The target was the bacillithiol system redox-active protein YtxJ, from Flavobacteriales; the sequence used may be one domain of it.

Target sequence: MNWKQLTSVEDLDRAISASENVTVVLFKHSTRCSISRMALKMFEGGWNESLSTVDAHFLDLLEHKDISAAIAEKLAIEHQSPQMLVLRGGKVVHHASHSSIDADSIKNFI

Starting binder, 78 residues: DKEVLAEAMKSPKFRRIKKKLFGLHAKIQKEHGGDEEALEPVDKEFRAELRKVLAELDKQPDKYPYLRAFLKEFLAEQ

Predicted starting complex, target first:
């Protein structure tokens, strides 16, 4: 799979806009946390051919607290770490955090 | 290696550890409002539990070879 990194609020706005045409996932990761690193590796390992049309975005939570706050504000989803958010039509249609994160589940929202 | 990772994730031992420690991490994070420093002790316990699993796998290295390889690499990363 190929990650697009969110490094500005403009990147976030583009990802939200893209969700009008394709399924988008945002993955929030704390780079100093082994549990978050494990969740990221499990997400990557669960990525399969059924998700080939899904547009995946990565957020480094330690570098970009402003983008994390913008996600919670713009999408009305309480912050968790690690967390994935699935977007369609400019809004969150599914989200999961911690042990509930499962890449394969995204296929149900394509 | 994508195949190694996918096979490791199917291990029952890994699923049990994931459920226990991710659950504890989530509870503490909720109680502390996402303060990453308050979660450092839980993170250390998570790594310690993984080392215990790796030690058990080393006793039967052919039973879960992909999980063993994955955990060796994961714990070596910093």
């Amino acid at each position: 799979m190929n990650w697009k990194q969110l490094t500005s609020v403009e990147d976030l706005d583009r990802a939200i806009s893209a969700s009008e045409n394709v399924t988008v996932v945002l993955f929030k990761h704390s780079t100093r946390c082994s549990i978050s690193r494990m969740a990221l590796k499990m997400f990557e390992g669960g990525w399969n051919e059924s998700l080939s049309t899904v547009d995946a975005h990565f957020l480094d939570l330690l570098e970009h607290k402003d983008i994390s706050a913008a996600i919670a504000e713009k999408l009305a989803i309480e912050h968790q770490s690690p967390q994935m958010l699935v977007l369609r039509g400019g809004k969150v249609v599914h989200h999961a955090s911690h042990s509930s994160i499962d890449a394969d589940s995204i296929k149900n929202f394509i | 290696d994508k195949e190694v990772l996918a096979e490791a994730m199917k291990s029952p031992k890994f699923r049990r550890i994931k459920k226990k420690l991710f659950g504890l991490h989530a509870k503490i994070q909720k109680e502390h409002g996402g303060d990453e420093e308050a979660l450092e002790p839980v993170d250390k316990e998570f790594r310690a539990e993984l080392r215990k699993v790796l030690a058990e796998l080393d006793k039967q290295p052919d039973k879960y070879p992909y999980l063993r390889a994955f955990l060796k690499e994961f714990l070596a990363e910093q």

The structures and the binding effects described here all came from computation, and none was measured.

The first mutant placed three mutations in the starting design, which served as the baseline: M9->I in helix 1, and F70->L and E77->D in helix 4. Together they were predicted to be damaging, so the baseline stayed as it was. In the baseline, M9 packed against the target's M42, F70 packed against the target's M38 and K41, and E77 formed salt bridges with the target's R37 and K41. None of the three new side chains was placed reliably in the model, so the contacts cannot say which change did the harm.

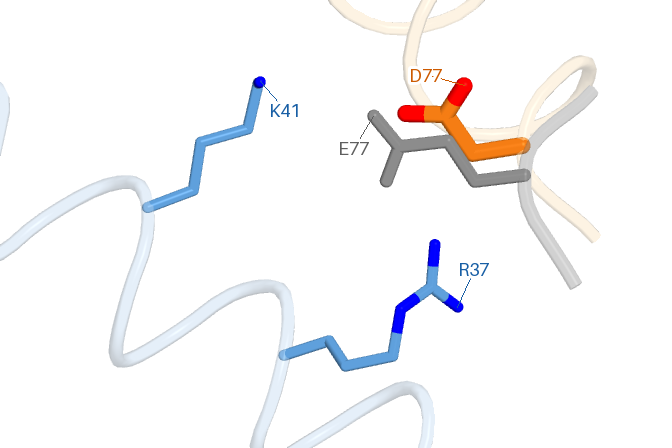
E77->D beside the target's R37 and K41, with the old side chain in gray, the new one in orange and the target's residues in blue. Only one of the repeated predictions is pictured each time, with dashes for its possible hydrogen bonds; a bond that most other predictions lack is treated as absent in the text.

The next mutant joined M9->Y in helix 1 to F74->Q and E77->D in helix 4. The set was predicted to be damaging, and the baseline was kept. Y9 still packed against the target's M42. F74 had packed against the target's S34, R37, M38 and K41, with a backbone H-bond to R37, whereas Q74 held only M38. D77 merely grazed R37 and K41. Elsewhere, the binder's E36 and E37 gained polar contacts with the target's H79 and K65, evidently without compensating. Putting a polar side chain where an aromatic one had packed probably contributed, though the three changes were not separated.

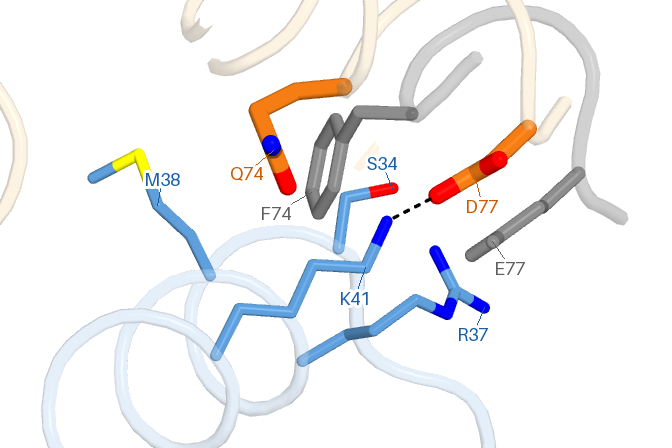
F74->Q and E77->D, drawn with the target's S34, R37, M38 and K41.

F22->Y in helix 2 was then combined with E36->D and F46->L in helix 3. This mutant, too, was predicted to be damaging and was not carried forward. Y22 kept most of F22's packing, lost the target's M38 and gained an H-bond to the backbone of A39. D36 gave up E36's H-bond to the target's S30 but found H79, S81 and L61 instead. F46 had packed against the target's S34, I35 and M38, and L46 kept only I35. The smaller hydrophobic side chain at 46 may have left too little contact, but the grouping prevents a firm assignment.

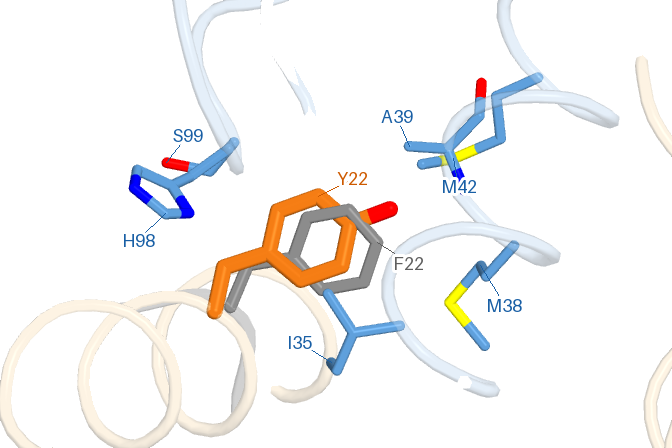
F22->Y with the target's I35, M38, A39, M42, H98 and S99.

Another mutant carried F46->R in helix 3 with L71->K and F74->W in helix 4. The combination was predicted to be severely damaging, leaving the baseline in place. L71 had made no steady contact with the target, while F46 and F74 both packed against the target's S34 and M38. No new side chain had a trustworthy position, so there are no new contacts to compare. Exchanging F46's hydrophobic ring for a charged side chain may well have been costly, but its share of the loss is unknown.

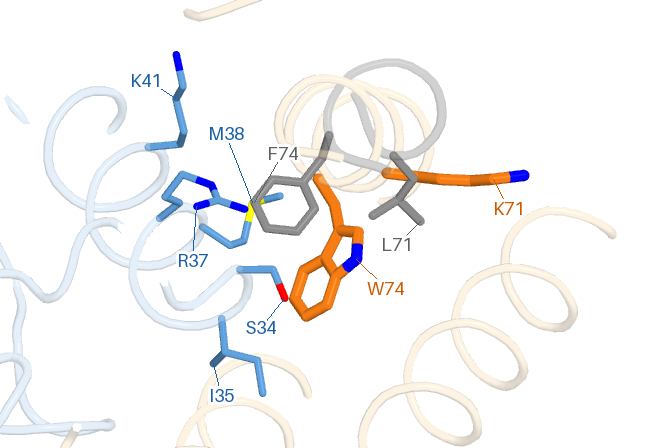
F74->W and L71->K, shown with the target's S34, I35, R37, M38 and K41.

D35->S was tested by itself, in the loop that leads into helix 3. It was predicted to be tolerated, with essentially no change, and it was not adopted. D35 had no steady contact with the target, and neither did S35. Losing a negative charge here therefore removed no direct interaction, which probably explains the indifference.

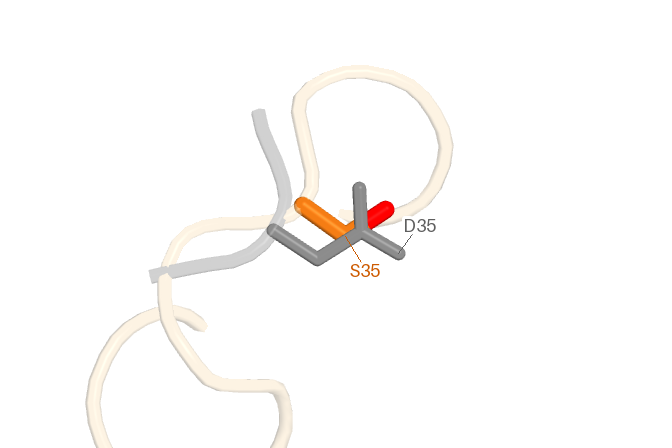
D35->S, where no target residue is close enough to be drawn.

The following mutant brought together K18->F and F22->W in helix 2 and F74->L in helix 4. As a group, these mutations were predicted to be damaging, and the baseline held. K18 had packed against the target's M42 and S99, and F22 had covered the target's I35, M38, A39, H98 and S99. F74 made its usual contacts with S34, R37, M38 and K41 of the target. The model was not confident about where any of the replacements went, so the result has no contact-based explanation.

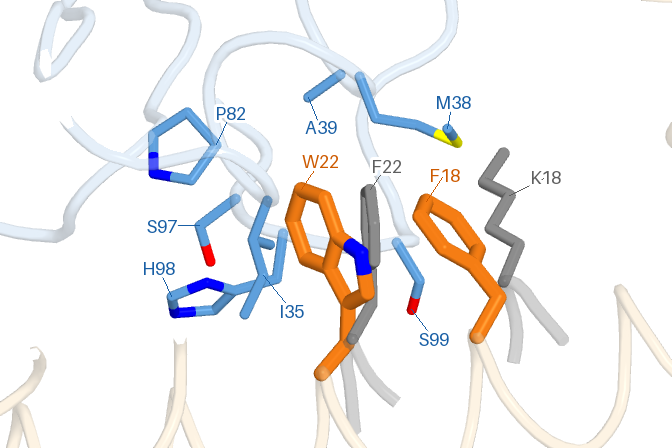
F22->W and K18->F, with the target's I35, M38, A39, P82, S97, H98 and S99.

F22->L, in helix 2, was made alone. It was predicted to be tolerated, ranking level with the baseline, which remained unchanged. On its face the swap was expensive: L22 only brushed the target's S99, and H25 lost its packing against the target's C33 and I35. Yet the binder's L21 and L24 both came to pack against I35, and H25 gained an H-bond to the target's H98. These new contacts may have offset the old ones. The full aromatic ring at 22 was thus not strictly required by the prediction.

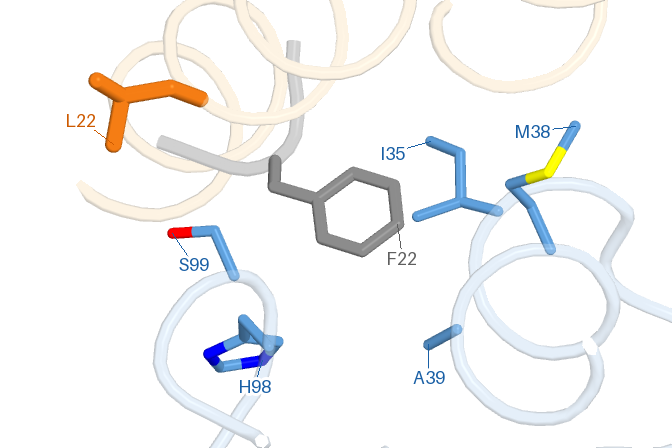
F22->L, drawn with the target's I35, M38, A39, H98 and S99.

E77->K reversed the charge near the end of helix 4. This mutation was predicted to be tolerated, again with no real change, and the baseline was retained. E77's salt bridges with the target's R37 and K41 disappeared, K77 sat near the like-charged K41, and F74 lost its packing against K41. Simple electrostatics would suggest a penalty, so the contacts do not explain the result. The salt bridges may have added little to the predicted binding.

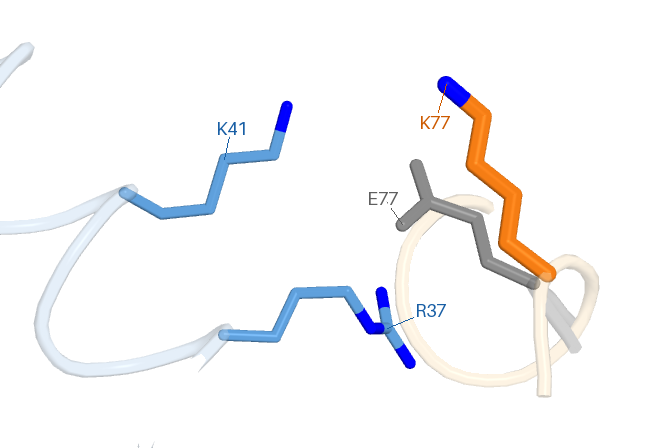
E77->K near the target's R37 and K41.

H25->Y, in helix 2, was also tried singly. The prediction had it tolerated, about equal to the baseline, and it was not carried forward. Y25 kept H25's packing against the target's C33 and I35 and added H98, while the binder's Q29 gained packing against the target's Q80. Both side chains are aromatic and partly polar, which probably explains why one could stand in for the other.

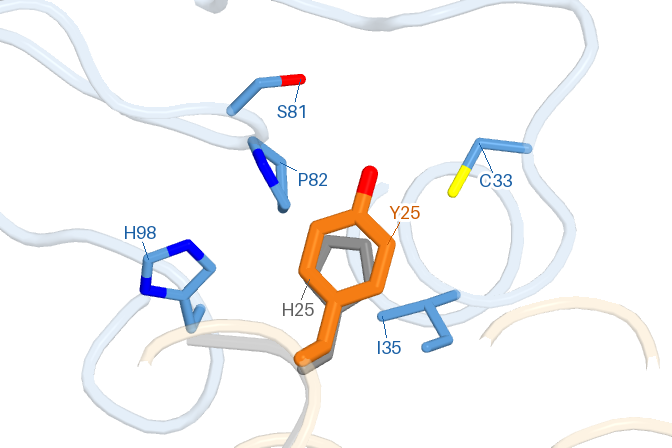
H25->Y with the target's C33, I35, S81, P82 and H98.

F74->Y, in helix 4, changed one side chain by a single hydroxyl group. It was predicted to be damaging, so F74 stayed in the baseline. Y74 still packed against the target's R37, M38 and K41, and it gained an H-bond to the backbone of S34. However, it lost its packing against S34 and the backbone H-bond to R37. Adding a polar group to a mostly packed ring probably cost more than the new H-bond returned. With no other mutation present, the loss belongs to this one.

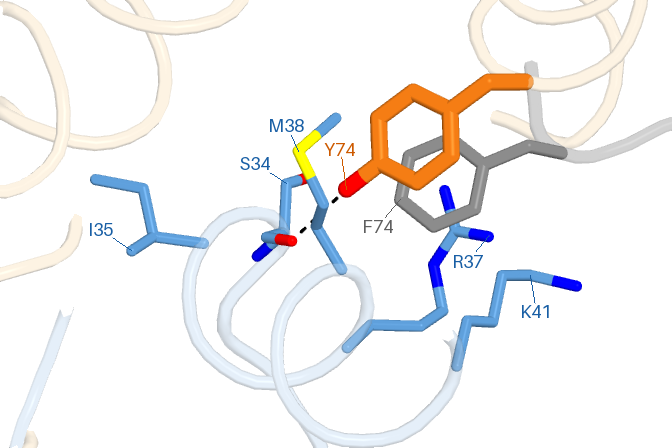
F74->Y, shown with the target's S34, I35, R37, M38 and K41.

Three mutations in helix 3 came next as one mutant: E36->H, D43->W and F46->R. Together they were predicted to be severely damaging, and the baseline did not move. In the baseline, E36 H-bonded to the target's S30, and D43 H-bonded to S34 and to the backbones of S34 and I35 while packing against C33. F46 packed against S34, I35 and M38 of the target. None of the replacements was confidently placed. Exchanging the small, polar D43 for a large aromatic may have put those H-bonds at risk, but the blame cannot be divided.

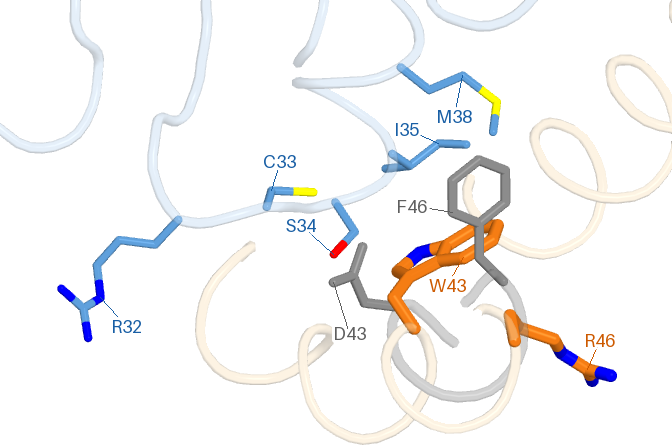
D43->W and F46->R, with the target's R32, C33, S34, I35 and M38.

E36->D in helix 3 was then joined by F74->W and E77->H in helix 4. The mutant was predicted to be damaging and was set aside. W74 held the target's S34 and M38 but lost R37 and K41, along with the backbone H-bond to R37. H77 had no steady contact at all. D36 again turned from the target's S30 to L61, H79 and S81, and the binder's E37 formed a salt bridge with the target's K65. The larger ring at 74 evidently did not bring more contact, which may be part of the reason.

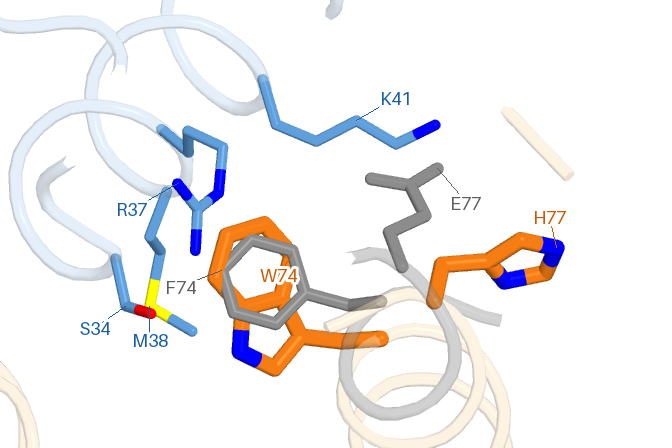
F74->W and E77->H beside the target's S34, R37, M38 and K41.

A further mutant united A6->T in helix 1, F46->V in helix 3 and F74->W in helix 4. This set was predicted to be severely damaging, and the baseline was left alone. A6 had no steady contact with the target, whereas F46 and F74 each packed against several of its residues. The new side chains could not be positioned with confidence. V is much smaller than F, so lost packing at 46 is a plausible contributor, though not an isolated one.

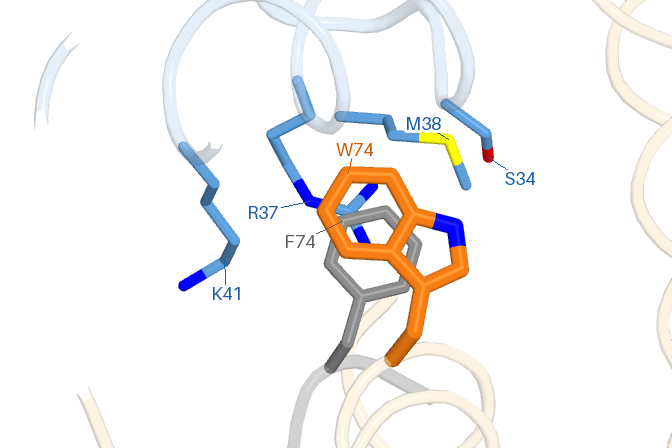
F74->W, drawn with the target's S34, R37, M38 and K41.

K2->E in helix 1, L21->W in helix 2 and G34->D in the loop before helix 3 were introduced together. They were predicted to be strongly advantageous, and all three entered the baseline. K2's H-bond to the backbone of the target's W47 was lost, leaving E2 with only glancing contacts. W21 touched the target's I35 as lightly as L21 had. The clearest gain was at 34, where G34 had made no steady contact and D34 both H-bonded to and packed against the target's H79. A new polar partner there may have helped, but the three effects were never separated.

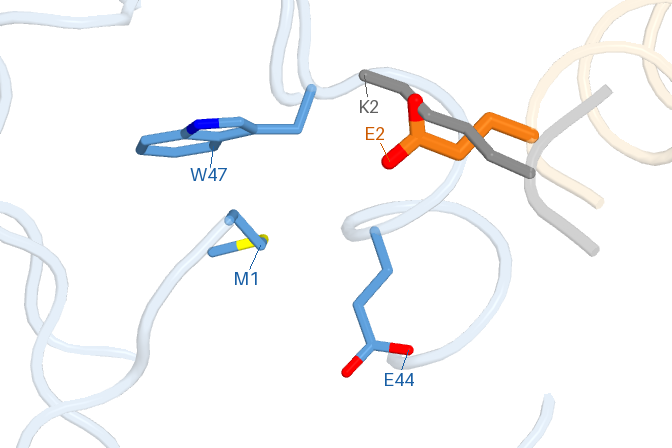
K2->E with the target's M1, E44 and W47.

From this new baseline, F22->V in helix 2 was combined with V42->N and D43->Y in helix 3. The result was predicted to be damaging, so none of them was kept. V22 only skimmed the target's S99, where F22 had packed against I35, M38, A39, M42 and S99. Y43 packed against I35 but lost D43's H-bonds to S34 and to the backbones of S34 and I35. Q29 also lost its contacts with the target's S81. Less hydrophobic surface at 22 and fewer H-bonds at 43 are both reasonable causes, and the mutant does not choose between them.

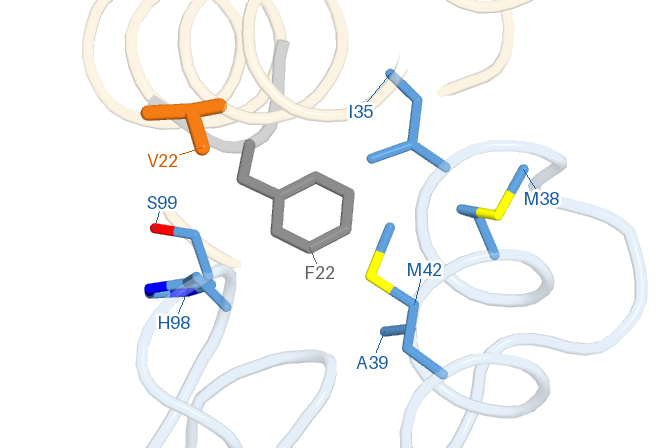
F22->V among the target's I35, M38, A39, M42, H98 and S99.

M9->A, in helix 1, was made on its own. It was predicted to be advantageous, and A9 joined the baseline. The contacts do not explain why. M9's packing against the target's M42 vanished, and A9 touched nothing steadily. L5 also lost the target's K41, while F14 and K18 lost M42. The mutation shows only that a large side chain at 9 was not needed for the predicted binding; a count of contacts would have pointed the other way.

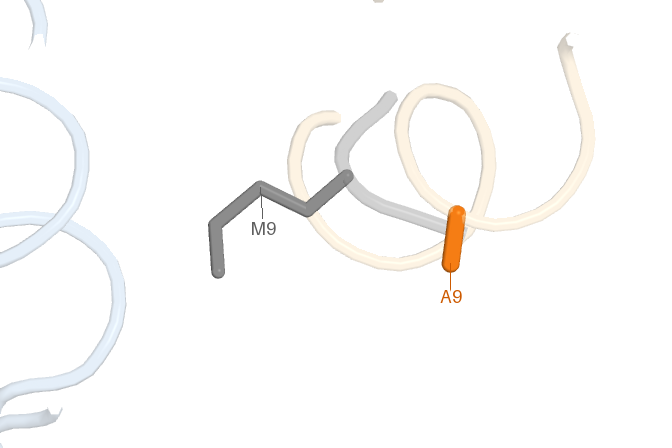
M9->A, with the old binder laid onto the new pose and no target residue close enough to be drawn.

A26->L in helix 2, R47->M in helix 3 and F74->A in helix 4 formed the following mutant. In combination they were predicted to be severely damaging, and the baseline was unchanged. L26 packed against the target's H98, just as A26 had. M47 kept its packing against the target's S34 but not R47's H-bond to it. A74 retained only a contact with K41, losing S34, R37 and M38 as well as the backbone H-bond to R37. Removing nearly all of the side chain at 74 probably hurt, although R47->M may have added to the loss.

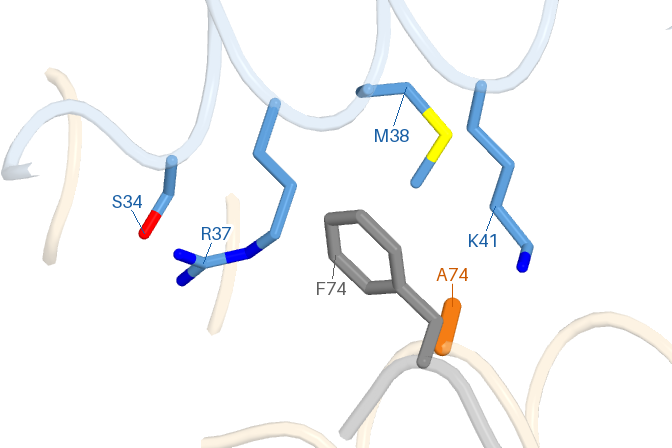
F74->A, shown with the target's S34, R37, M38 and K41.

E3->R in helix 1, I17->V in helix 2 and D43->S in helix 3 were also combined. The trio was predicted to be advantageous, and all three were carried into the baseline. Positions 3 and 17 had no steady contact with the target before or after. S43 kept an H-bond to the backbone of the target's S34 and packed against S34, but gave up C33 and the backbone of I35. Elsewhere, K18 regained the target's M42 and H25 H-bonded to the backbone of S81. S43 is small and polar like D43, which may be why the main contact survived; what produced the gain remains unresolved.

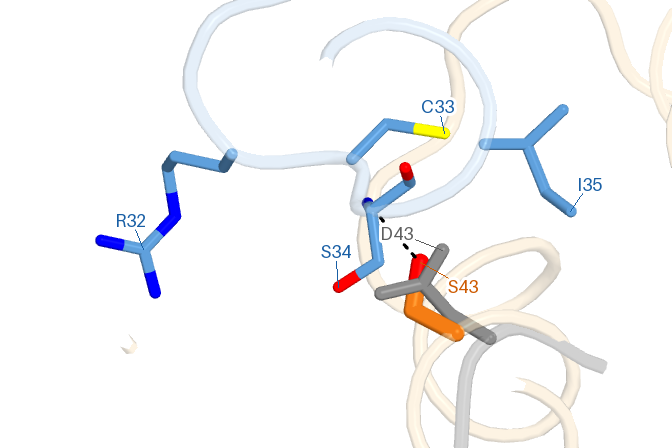
D43->S near the target's R32, C33, S34 and I35.

That baseline was the best design overall, predicted to bind far better than the starting one. It carried K2->E, E3->R, M9->A, I17->V, L21->W, G34->D and D43->S.

Final binder: DERVLAEAAKSPKFRRVKKKWFGLHAKIQKEHGDDEEALEPVSKEFRAELRKVLAELDKQPDKYPYLRAFLKEFLAEQ

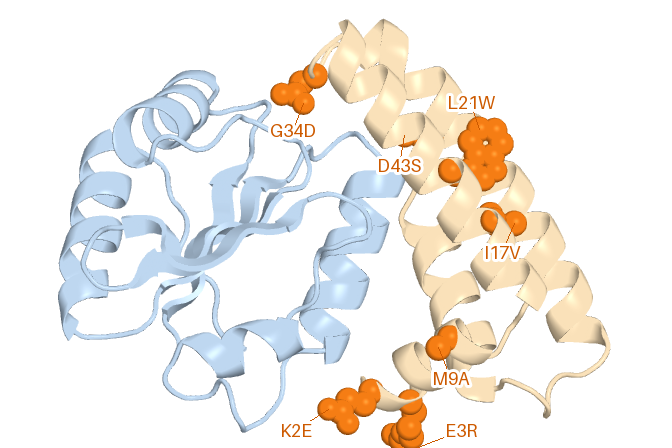
The whole final complex, with the target in pale blue, the binder in pale orange and the side chains that differ from the start as orange spheres.

What the predictions favored was a hydrophobic core with polar contacts around it. F74 was its best-supported position: Y alone was damaging, and every mutant with Q, W, L or A there also fared worse, though always in company. An unmodified F, facing the target's R37, M38 and K41, was the safest choice. F46, packed against the target's S34, I35 and M38, followed a similar pattern with L, V and R, but never in isolation. Position 22 wanted a hydrophobic side chain and accepted L as well as F; Y, W and V appeared only in losing combinations.

Position 43 appeared to suit a small, polar side chain that could H-bond to the backbone of the target's S34. D and S both did this, while the mutants with W or Y were damaging. D34, near the target's H79 and S81, was a promising polar contact, though its benefit was not isolated. E36 formed a salt bridge with the target's R32 in the final model, and mutants with D or H there did worse, again alongside other changes.

Other positions were more forgiving. H25 could become Y, and E77 could even become K, so a salt bridge in the model should not be assumed to matter. At position 9, a small A was favored over M. The predictions thus advise against disturbing F74, placing charge at 46 or putting bulky aromatics at 43, and against judging a mutation by its contacts alone.